A methionine on one of the helices of this target, a nucleic acid-binding protein, forms a greasy patch in a site otherwise rich in lysine and arginine. Our binder is a nanobody, and both chains are numbered sequentially, without an antibody numbering scheme.

The target: MRKVIVNSTPLIVLCGIGKLNILKEMYEKIIITSAVFREVTAKDDSACVQIKSAGAWVHVEQIKDHGEKKMYKAKLHDGEVEVMILAQERSADLVILDDNAAKKTAKYLGLTVTGTLGVLVKAKRQGIIEEVRPLLSEMRQNGFYVSKTVESMVLEQAGE

The starting nanobody: QVQLQESGGGLVQAGGSLRLSCTVSGRISSTGAMGWFRQAAGKGREFVAAMEWSSGRTYHTDSVKGRFTISKDSAKNTMYLQMNSLKPEDTAVYYCAHTDGDVEYFLNLELLNWGQGTQVTVSS

In silico complex, binder last:
């Protein structure tokens, strides 16, 4: 079973299009940090309800080495720092992040990284979802920015 | 770590053909991917084609399907872009790109290693 650690933005985006269950189907379980959990459940909204209702397949874990946070704080949001630390402590197989600075940091640390769009493409290739195009449209309606170049690549990789 | 060298650009008349090469120094991961992007004057860098290195699975943007073919020669650590039926709108600087991750990393241009580019000019 893969150790998959997920940041706030992918959770919020997937909840916003009603597709949080993709992560369960692809990975069976995911790990989020205490900081990510607090961030996603800070408002009493649909994402909060979905995450709290997920039960056993969404594991909330705490980092052990809080001292390492100082090495990152100037560059990254606190939740992203905890994701990096936890990923190293657990030898994560995958980290799911959307922020470009966070992705660059994760790659520098030798972590395997994907974003929300990568998750959707893989879900389509695995037969978990039928089409990426309508979900991409919903994400845009919810404020997720996708450039024309990235849109073209997503649809091509999805075979649409 | 990986260094990319493009070649094969030049001036060609509409309807003509060119073959671009990208030679890779260093190791290409079995899970890696290679691809081509292009940038016309005053525009952003756009996706042209990509290949999963080990499997050879390829992807092409709609505007080049049927005209451009991405391929590789693994023994030479070289990726190619065969460009046929060239049009003036194909005029651009063409960039080779690489990642040790799979082809989904091409969704994140900041995660890619880039060549310096080669100019392709298609005259009417």
């Amino acid at each position: 079973m893969r150790k998959v650690i997920v940041n706030s933005t992918p959770l919020i985006v997937l909840c916003g299009i009603g597709k949080l269950n993709i992560l369960k189907e692809m990975y069976e379980k995911i790990i989020i940090t205490s900081a990510v959990f607090r961030e996603v459940t800070a408002k009493d909204d649909s994402a909060c309800v979905q995450i709290k209702s997920a039960g056993a397949w969404v594991h909330v874990e705490q980092i052990k080495d809080h001292g390492e946070k100082k090495m990152y704080k100037a560059k990254l949001h606190d939740g992203e720092v905890e994701v990096m630390i936890l990923a190293q402590e657990r030898s994560a197989d995958l980290v799911i992040l959307d922020d470009n600075a966070a992705k660059k940091t994760a790659k520098y640390l030798g972590l395997t990284v994907t974003g929300t769009l990568g998750v959707l493409v893989k879900a389509k290739r695995q037969g978990i979802i039928e089409e990426v195009r309508p979900l991409l449209s919903e994400m845009r309606q919810n404020g997720f920015y996708v450039s024309k170049t990235v849109e073209s690549m997503v649809l091509e990789q999805a075979g649409e | 770590q990986v260094q990319l060298q493009e070649s094969g650009g030049g001036l060609v008349q509409a309807g003509g053909s060119l073959r671009l090469s990208c030679t890779v120094s260093g190791r290409i991961s079995s899970t890696g991917a290679m691809g081509w992007f292009r940038q016309a004057a005053g525009k952003g860098r756009e996706f042209v084609a990509a290949m999963e290195w080990s499997s050879g699975r390829t992807y092409h943007t709609d505007s080049v399907k049927g005209r451009f073919t991405i391929s590789k020669d693994s023994a030479k650590n070289t990726m190619y872009l065969q460009m046929n039926s060239l049009k003036p709108e194909d005029t651009a600087v063409y960039y080779c790109a690489h990642t040790d991750g799979d082809v989904e990393y091409f969704l994140n241009l900041e995660l890619l290693n880039w060549g310096q580019g080669t100019q392709v000019t298609v005259s009417s």

Every structure and every effect on binding here is computed, and none is measured. The methionine is the target's Met153, covered by the nanobody's framework residues Phe37 and Phe47 and by part of its CDR3 loop (the binder's Thr99 to Leu111 lie in this loop). CDR2, which includes positions 52 to 59, faces the target's Arg125. All mutations are in the binder.

What happens with aspartate in place of Arg57, glycine in place of Tyr59, tryptophan in place of Glu104 and tyrosine in place of Leu107? Arg57 sits near the like charge of target Arg125, to which Tyr59 hydrogen-bonds. Glu104 forms a salt bridge with target Lys122, and Leu107 nestles against the target's Leu117, Met153 and Val154.

Prediction: The design scores far below the start, with no reliable pose from which to read contacts. Any relief of charge repulsion may be swamped by the other changes.

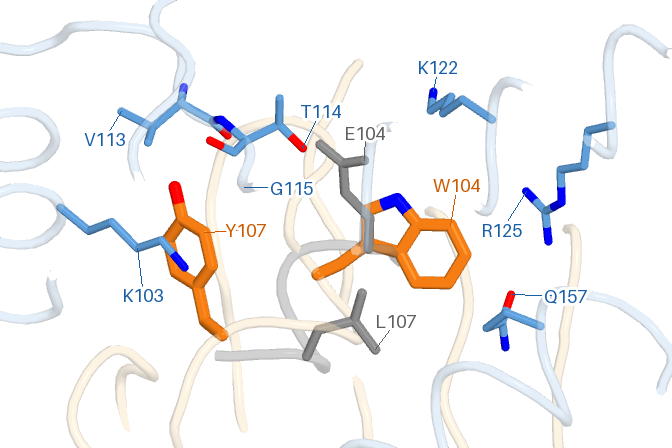
Tyrosine at 107 and tryptophan at 104 with target Lys122, Arg125 and Gln157, old side chains in gray, new in orange and target residues in blue. In every panel, a dashed line is a polar contact in that particular model; the text counts only contacts that most of the models share.

How about lysine in place of Arg57, serine in place of Val103, leucine in place of Tyr105 and proline in place of Leu109? Arg57 neighbors target Arg125, Val103 and Tyr105 rest on target Gln157 and Val113 respectively, and Leu109 has no steady partner.

Prediction: It ranks much lower, and its placement is uncertain. Proline could distort the loop, but no single mutation can be blamed.

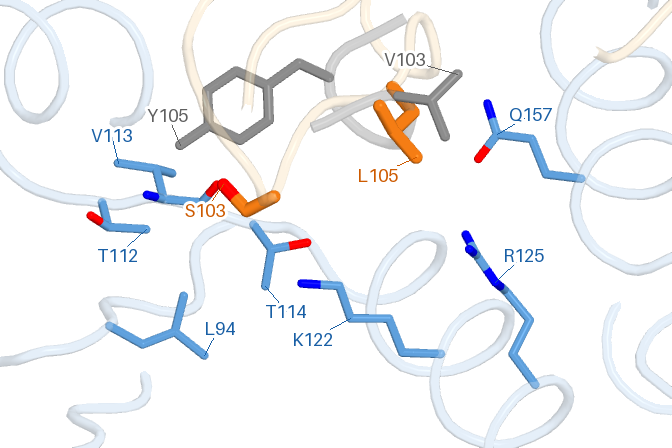
Serine at 103 and leucine at 105, overlaid on the earlier pose, with target Val113 and Gln157.

Does asparagine work in place of Tyr59? Besides bonding to target Arg125, the tyrosine lies against the target's Glu156 and Gln157.

Prediction: The modelled interaction gets much weaker, with no dependable pose. Asparagine can hydrogen-bond, but probably lacks the reach and broad surface of the ring.

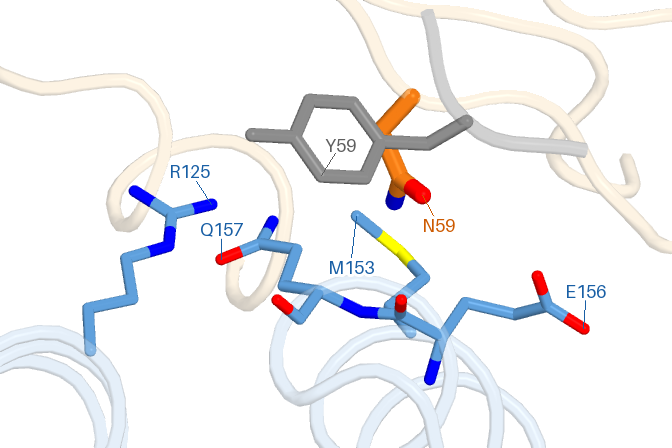
Asparagine at 59 with target Arg125, Glu156 and Gln157.

What does phenylalanine do in place of Glu110, which hydrogen-bonds to target Asn100 and leans on target Lys104?

Prediction: The mutation is computed to be strongly unfavorable, and the pose is unresolved. A bulky, uncharged ring likely suits this polar, positive patch poorly.

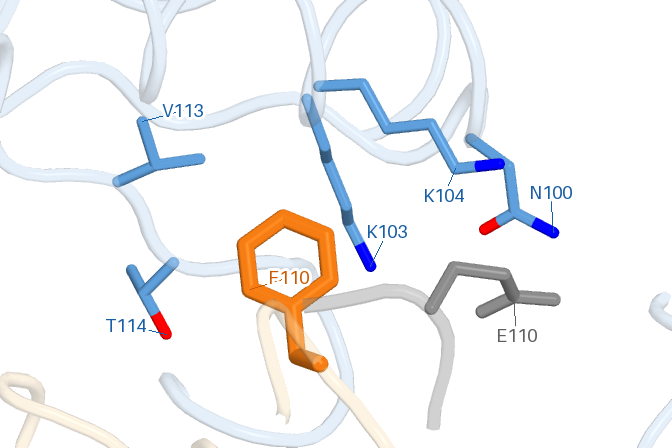
Phenylalanine at 110, overlaid on the earlier pose, with target Asn100 and Lys104.

Suppose we put phenylalanine in place of Tyr59, keeping the ring that lies on target Glu156 and Gln157 and removing the hydroxyl that can bond to Arg125?

Prediction: This scores below the start, though less drastically than asparagine, and has no trustworthy pose. Ring and hydroxyl both seem to contribute.

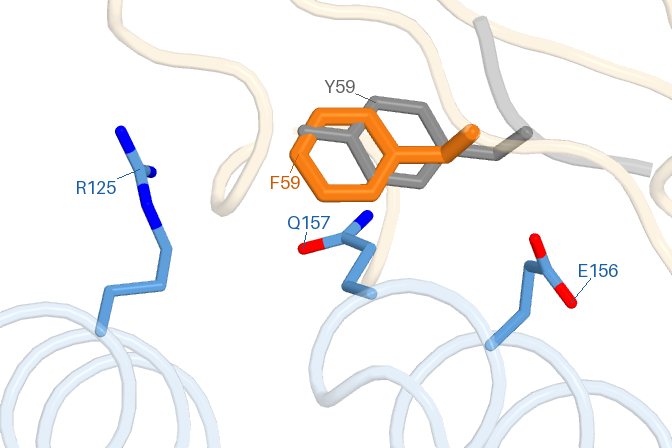
Phenylalanine at 59 with target Arg125, Glu156 and Gln157.

What of phenylalanine in place of Leu111? The leucine lies along the target's Lys103 and Lys107, with a backbone hydrogen bond to the latter.

Prediction: The design ranks far lower and cannot be placed with confidence. Lysine stems offer a greasy surface, but perhaps too little room for a rigid ring.

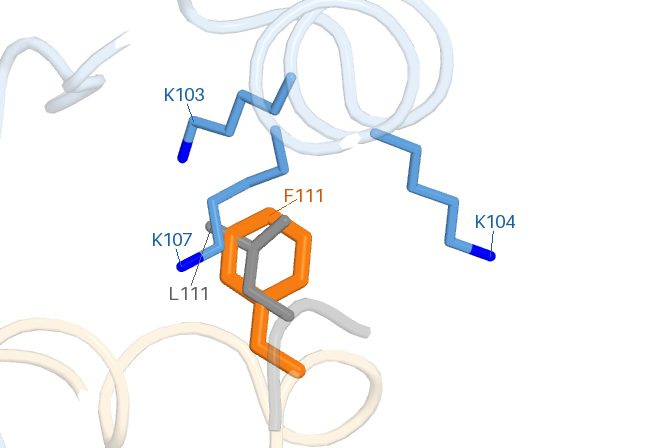
Phenylalanine at 111 with target Lys103, Lys104 and Lys107.

How does the binder take isoleucine in place of Thr99, alanine in place of Leu107, isoleucine in place of Leu109 and glycine in place of Leu111? Thr99 and Leu109 make no lasting contact, while Leu107 covers the target's Met153 patch and Leu111 its lysine stems.

Prediction: The modelled interaction becomes far weaker, and no pose stands out. Trimming the contacting leucines is a plausible cause, though it is not isolated here.

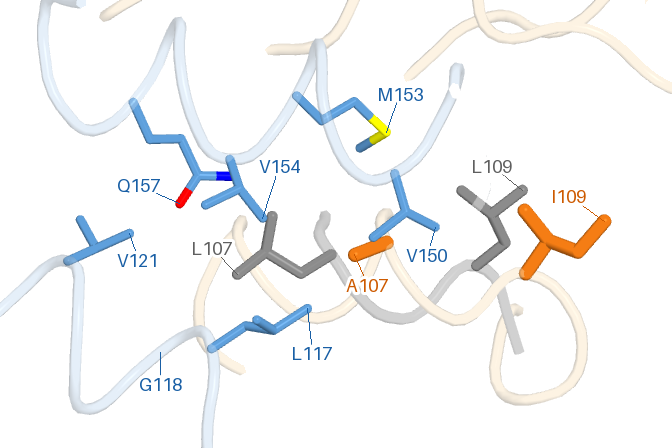
Alanine at 107 and isoleucine at 109 with target Leu117, Met153 and Val154.

And isoleucine in place of Arg57, valine in place of Tyr59, and threonine in place of both Val103 and Asn108? The first two face target Arg125, Val103 touches target Gln157, and Asn108 hydrogen-bonds to target Lys103.

Prediction: The set is computed to be unfavorable, with an uncertain pose. The drop is smaller than with asparagine alone at 59, so another mutation may compensate, but we cannot tell.

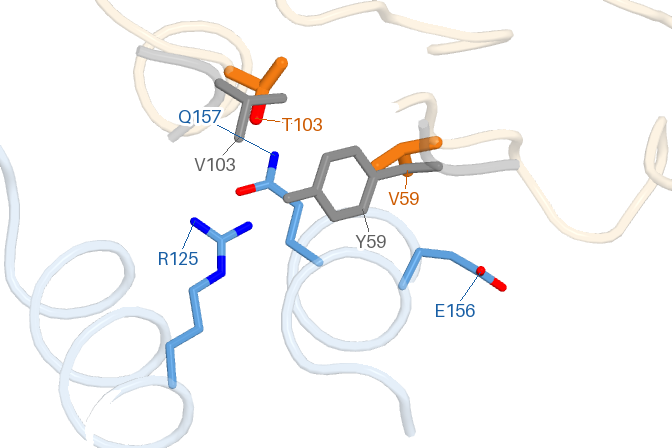
Valine at 59 and threonine at 103 with target Arg125, Glu156 and Gln157.

Can methionine serve in place of Leu107, against the target's Leu117, Met153 and Val154?

Prediction: It scores well below the start, a large loss with no settled pose. Both side chains are hydrophobic, so leucine's branched shape is probably what matters.

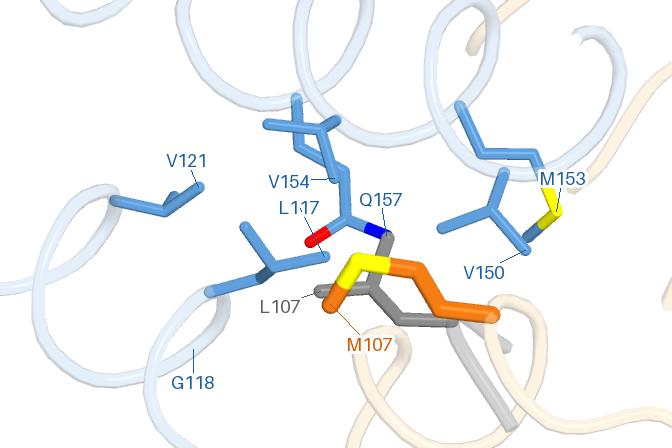
Methionine at 107 with target Leu117, Met153 and Val154.

What follows from valine in place of Phe106, whose ring rests on target Met153?

Prediction: The design ranks much lower, leaving its position in doubt. Valine may be too short, or its branch next to the backbone may strain the loop.

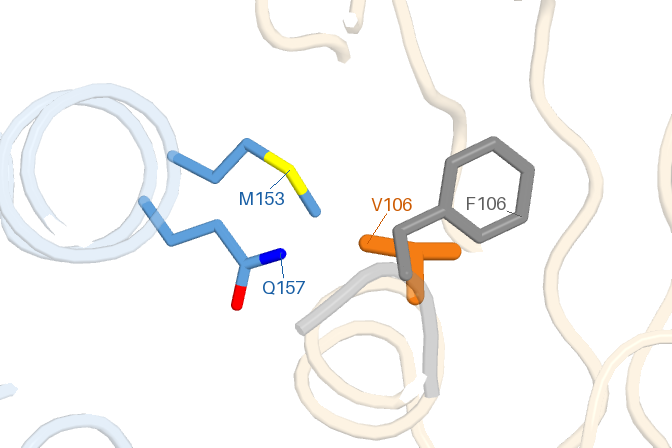
Valine at 106 with target Met153 and Gln157.

Would leucine do in place of Tyr59, the residue spanning target Arg125, Glu156 and Gln157?

Prediction: The modelled interaction gets sharply weaker, again without a firm pose. Leucine has neither flat ring nor hydroxyl, which fits its faring worse than phenylalanine.

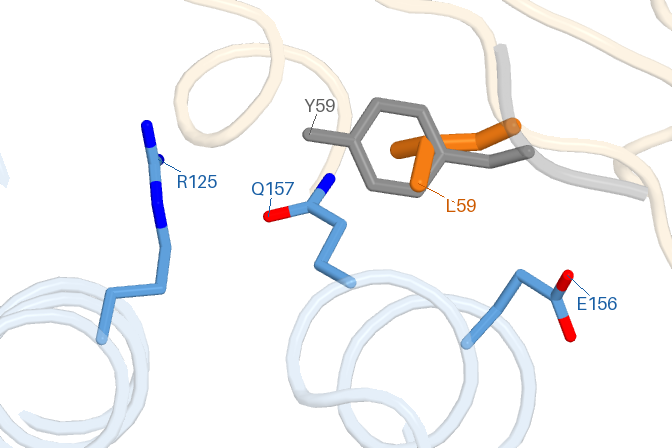
Leucine at 59 with target Arg125, Glu156 and Gln157.

What about aspartate in place of Asn108, which touches and hydrogen-bonds to target Lys103?

Prediction: This scores above the start and becomes the best design so far. Asp108 stays against the lysine and now forms a salt bridge with it. Adding a complementary charge with almost no change of shape likely outweighs the loss of the binder's Glu110 hydrogen bond to target Asn100.

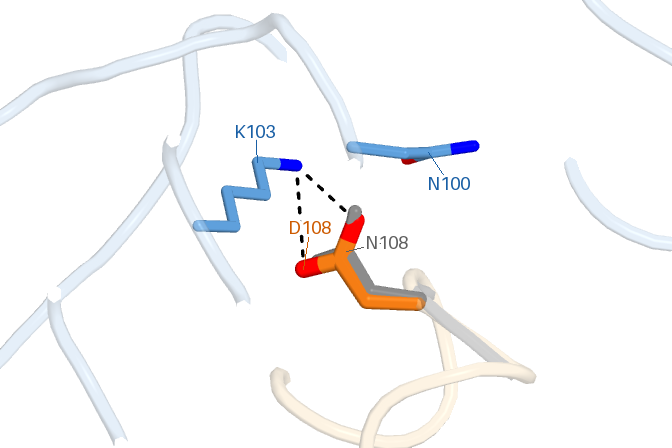
Aspartate at 108 with target Asn100 and Lys103.

With Asp108 kept, what does leucine do in place of Phe106, which now only grazes target Met153 and Gln157?

Prediction: The design ranks far higher and is carried forward. Leucine also just brushes those residues, so its own contacts don't explain the gain. Nearby, the binder's Glu104 gains contact with target Gly118 and a backbone hydrogen bond to Gln157, and its Tyr105 meets target Thr112. Hydrogen bonds from binder His60, Glu104 and Tyr105 to target Glu156, Thr114 and Val113, respectively, disappear. Perhaps leucine, slimmer than phenylalanine and branched farther out than valine, lets the loop settle differently.

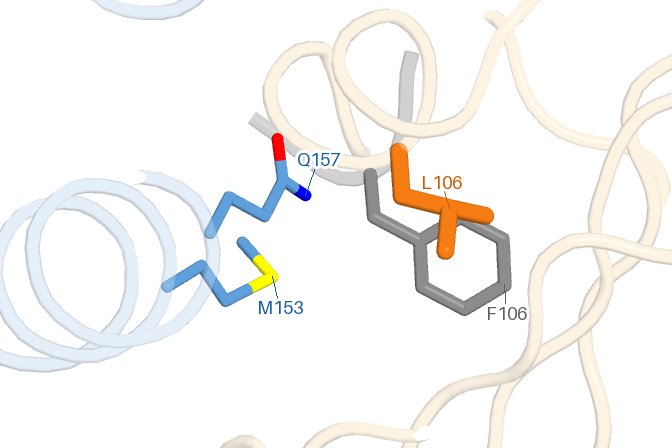
Leucine at 106 with target Met153 and Gln157.

How do we fare with glutamate in place of Tyr59, leucine in place of Val103, methionine in place of Leu106 and tryptophan in place of Asp108? Tyr59 bonds to target Arg125, Val103 and Leu106 lie by target Gln157, and Asp108 pairs with target Lys103.

Prediction: The combination is computed to be highly unfavorable relative to the best design so far, and yields no credible pose. Losing the tyrosine and the salt bridge could both contribute.

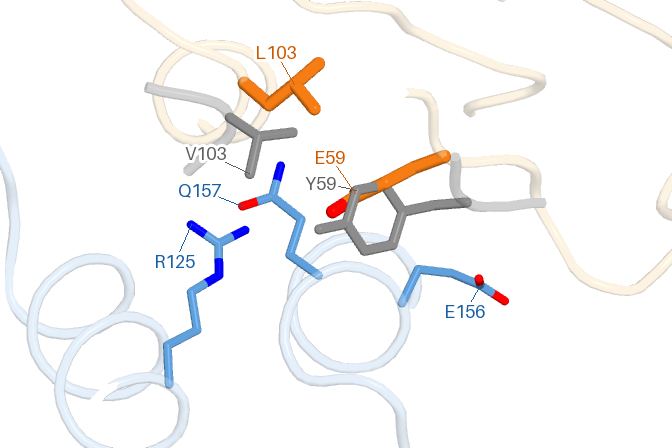
Glutamate at 59 and leucine at 103 with target Arg125, Glu156 and Gln157.

What comes of asparagine in place of both Arg57 and Asp100, arginine in place of Tyr59 and valine in place of Leu106? Arg57 and Tyr59 face target Arg125, Asp100 has no regular contact, and Leu106 skims target Met153.

Prediction: It scores far below the best design so far, with its placement unclear. Arginine at 59 could repel Arg125, and valine at 106 was already costly alone in the starting design.

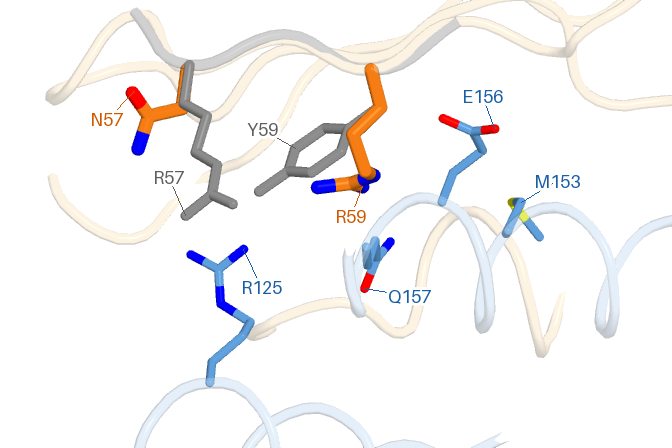
Arginine at 59 and asparagine at 57, overlaid on the earlier pose, with target Arg125 and Glu156.

How does leucine behave in place of Glu104? The glutamate lies on target Gly118, forms a salt bridge with Lys122 and bonds through its backbone to Gln157.

Prediction: The modelled interaction gets weaker. Leucine fits against the target's Gly118, Val121 and Lys122, but both polar links vanish, as does the salt bridge from binder Asp102 to Lys122. Other contacts shift, with binder Tyr105 regaining its bond to target Val113. Greasy contact apparently cannot replace charge pairing here, so Glu104 stays.

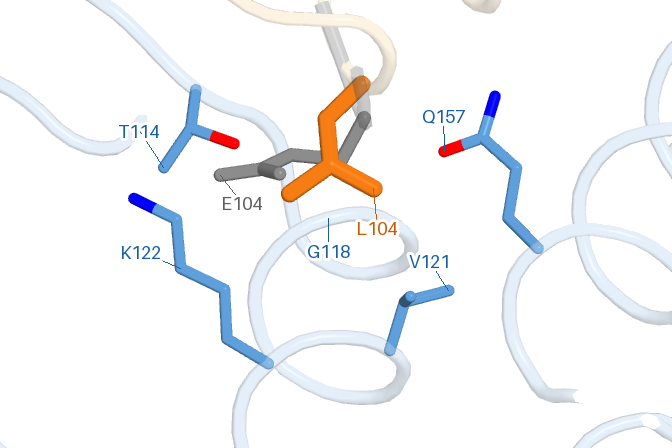
Leucine at 104 with target Gly118, Val121 and Lys122.

What if we put leucine in place of Arg57, arginine in place of Tyr105, isoleucine in place of Leu107 and glycine in place of Leu109? Arg57 is near target Arg125, Tyr105 covers target Thr112 and Val113, and both leucines now touch target Met153.

Prediction: The design ranks much lower and has no convincing pose. Disturbing the cover over Met153 is one possible reason, and adding positive charge near a positive surface is another.

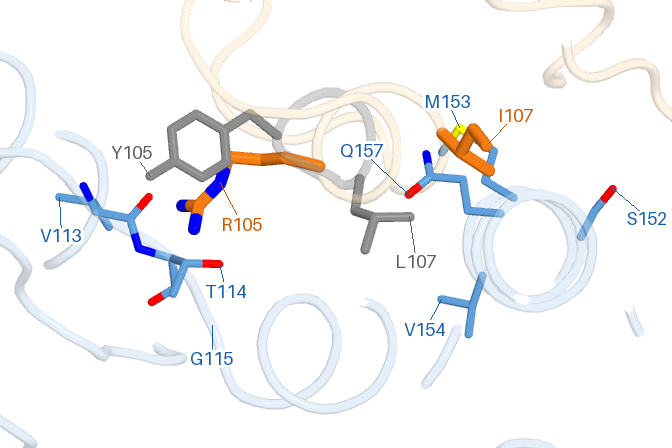
Isoleucine at 107 and arginine at 105, overlaid on the earlier pose, with target Val113, Met153 and Val154.

What results from lysine in place of Arg57, asparagine in place of Gly101, glutamate in place of Asp102 and isoleucine in place of Val103? Arg57 is close to target Arg125, Gly101 has no steady partner, Asp102 pairs with target Lys122, and Val103 touches and backbone-bonds to target Gln157.

Prediction: This scores above the best design so far, and all four mutations are kept. Ile103 holds on to Gln157 and also reaches Arg125, Glu102 preserves the salt bridge, Asn101 brushes target Thr112, and Lys57 still faces a like charge. The binder's Phe47 gains a backbone hydrogen bond to target Thr149. Broader packing may help, but the credit belongs to the group.

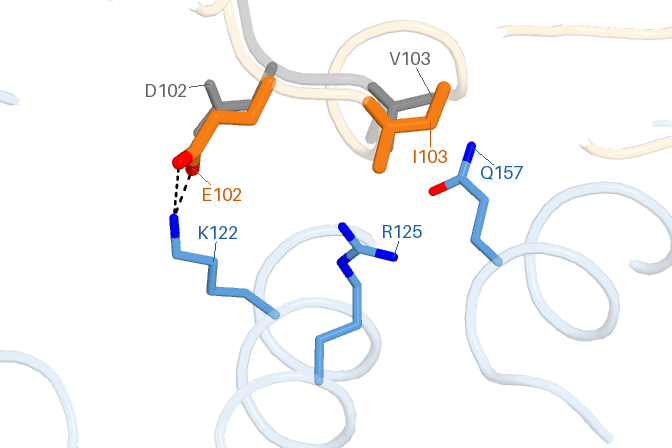
Isoleucine at 103 and glutamate at 102 with target Lys122, Arg125 and Gln157.

That design is the best overall. It carries Lys57, Asn101, Glu102, Ile103, Leu106 and Asp108, ranks far higher than the start, and has a confidently predicted interface.

Its sequence: QVQLQESGGGLVQAGGSLRLSCTVSGRISSTGAMGWFRQAAGKGREFVAAMEWSSGKTYHTDSVKGRFTISKDSAKNTMYLQMNSLKPEDTAVYYCAHTDNEIEYLLDLELLNWGQGTQVTVSS

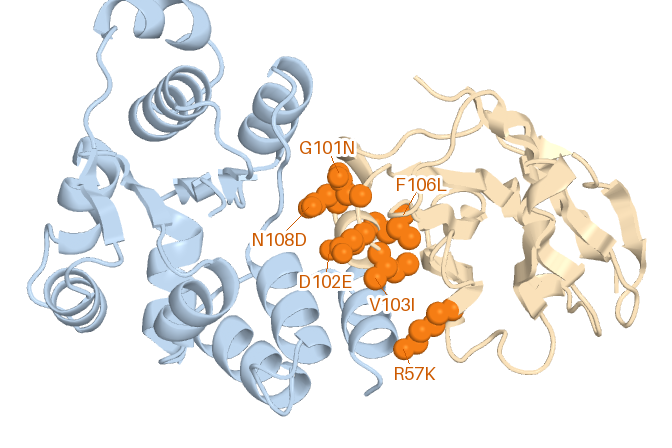
The whole final complex, with the target pale blue, the binder pale orange and side chains that differ from the start as orange spheres.

So what does this target want? The predictions favor a well-fitted hydrophobic cover over its Met153, supplied by the binder's Phe37, Phe47, Leu107 and Leu109, with leucine preferred at 106 beside them. Around that center they favor acids facing the target's positive residues: binder Glu102 and Glu104 at Lys122, Asp108 at Lys103, Glu110 by Lys104 and Glu52 at Arg125. Binder Tyr59 offers both ring and hydroxyl to the target's Arg125, Glu156 and Gln157, while Leu111 suits the lysine stems.

They argue against replacing Tyr59, trading the acids at 104 or 110 for greasy side chains, and using valine at 106, methionine at 107 or phenylalanine at 111. Even among hydrophobic residues, the predictions favor particular shapes at each position.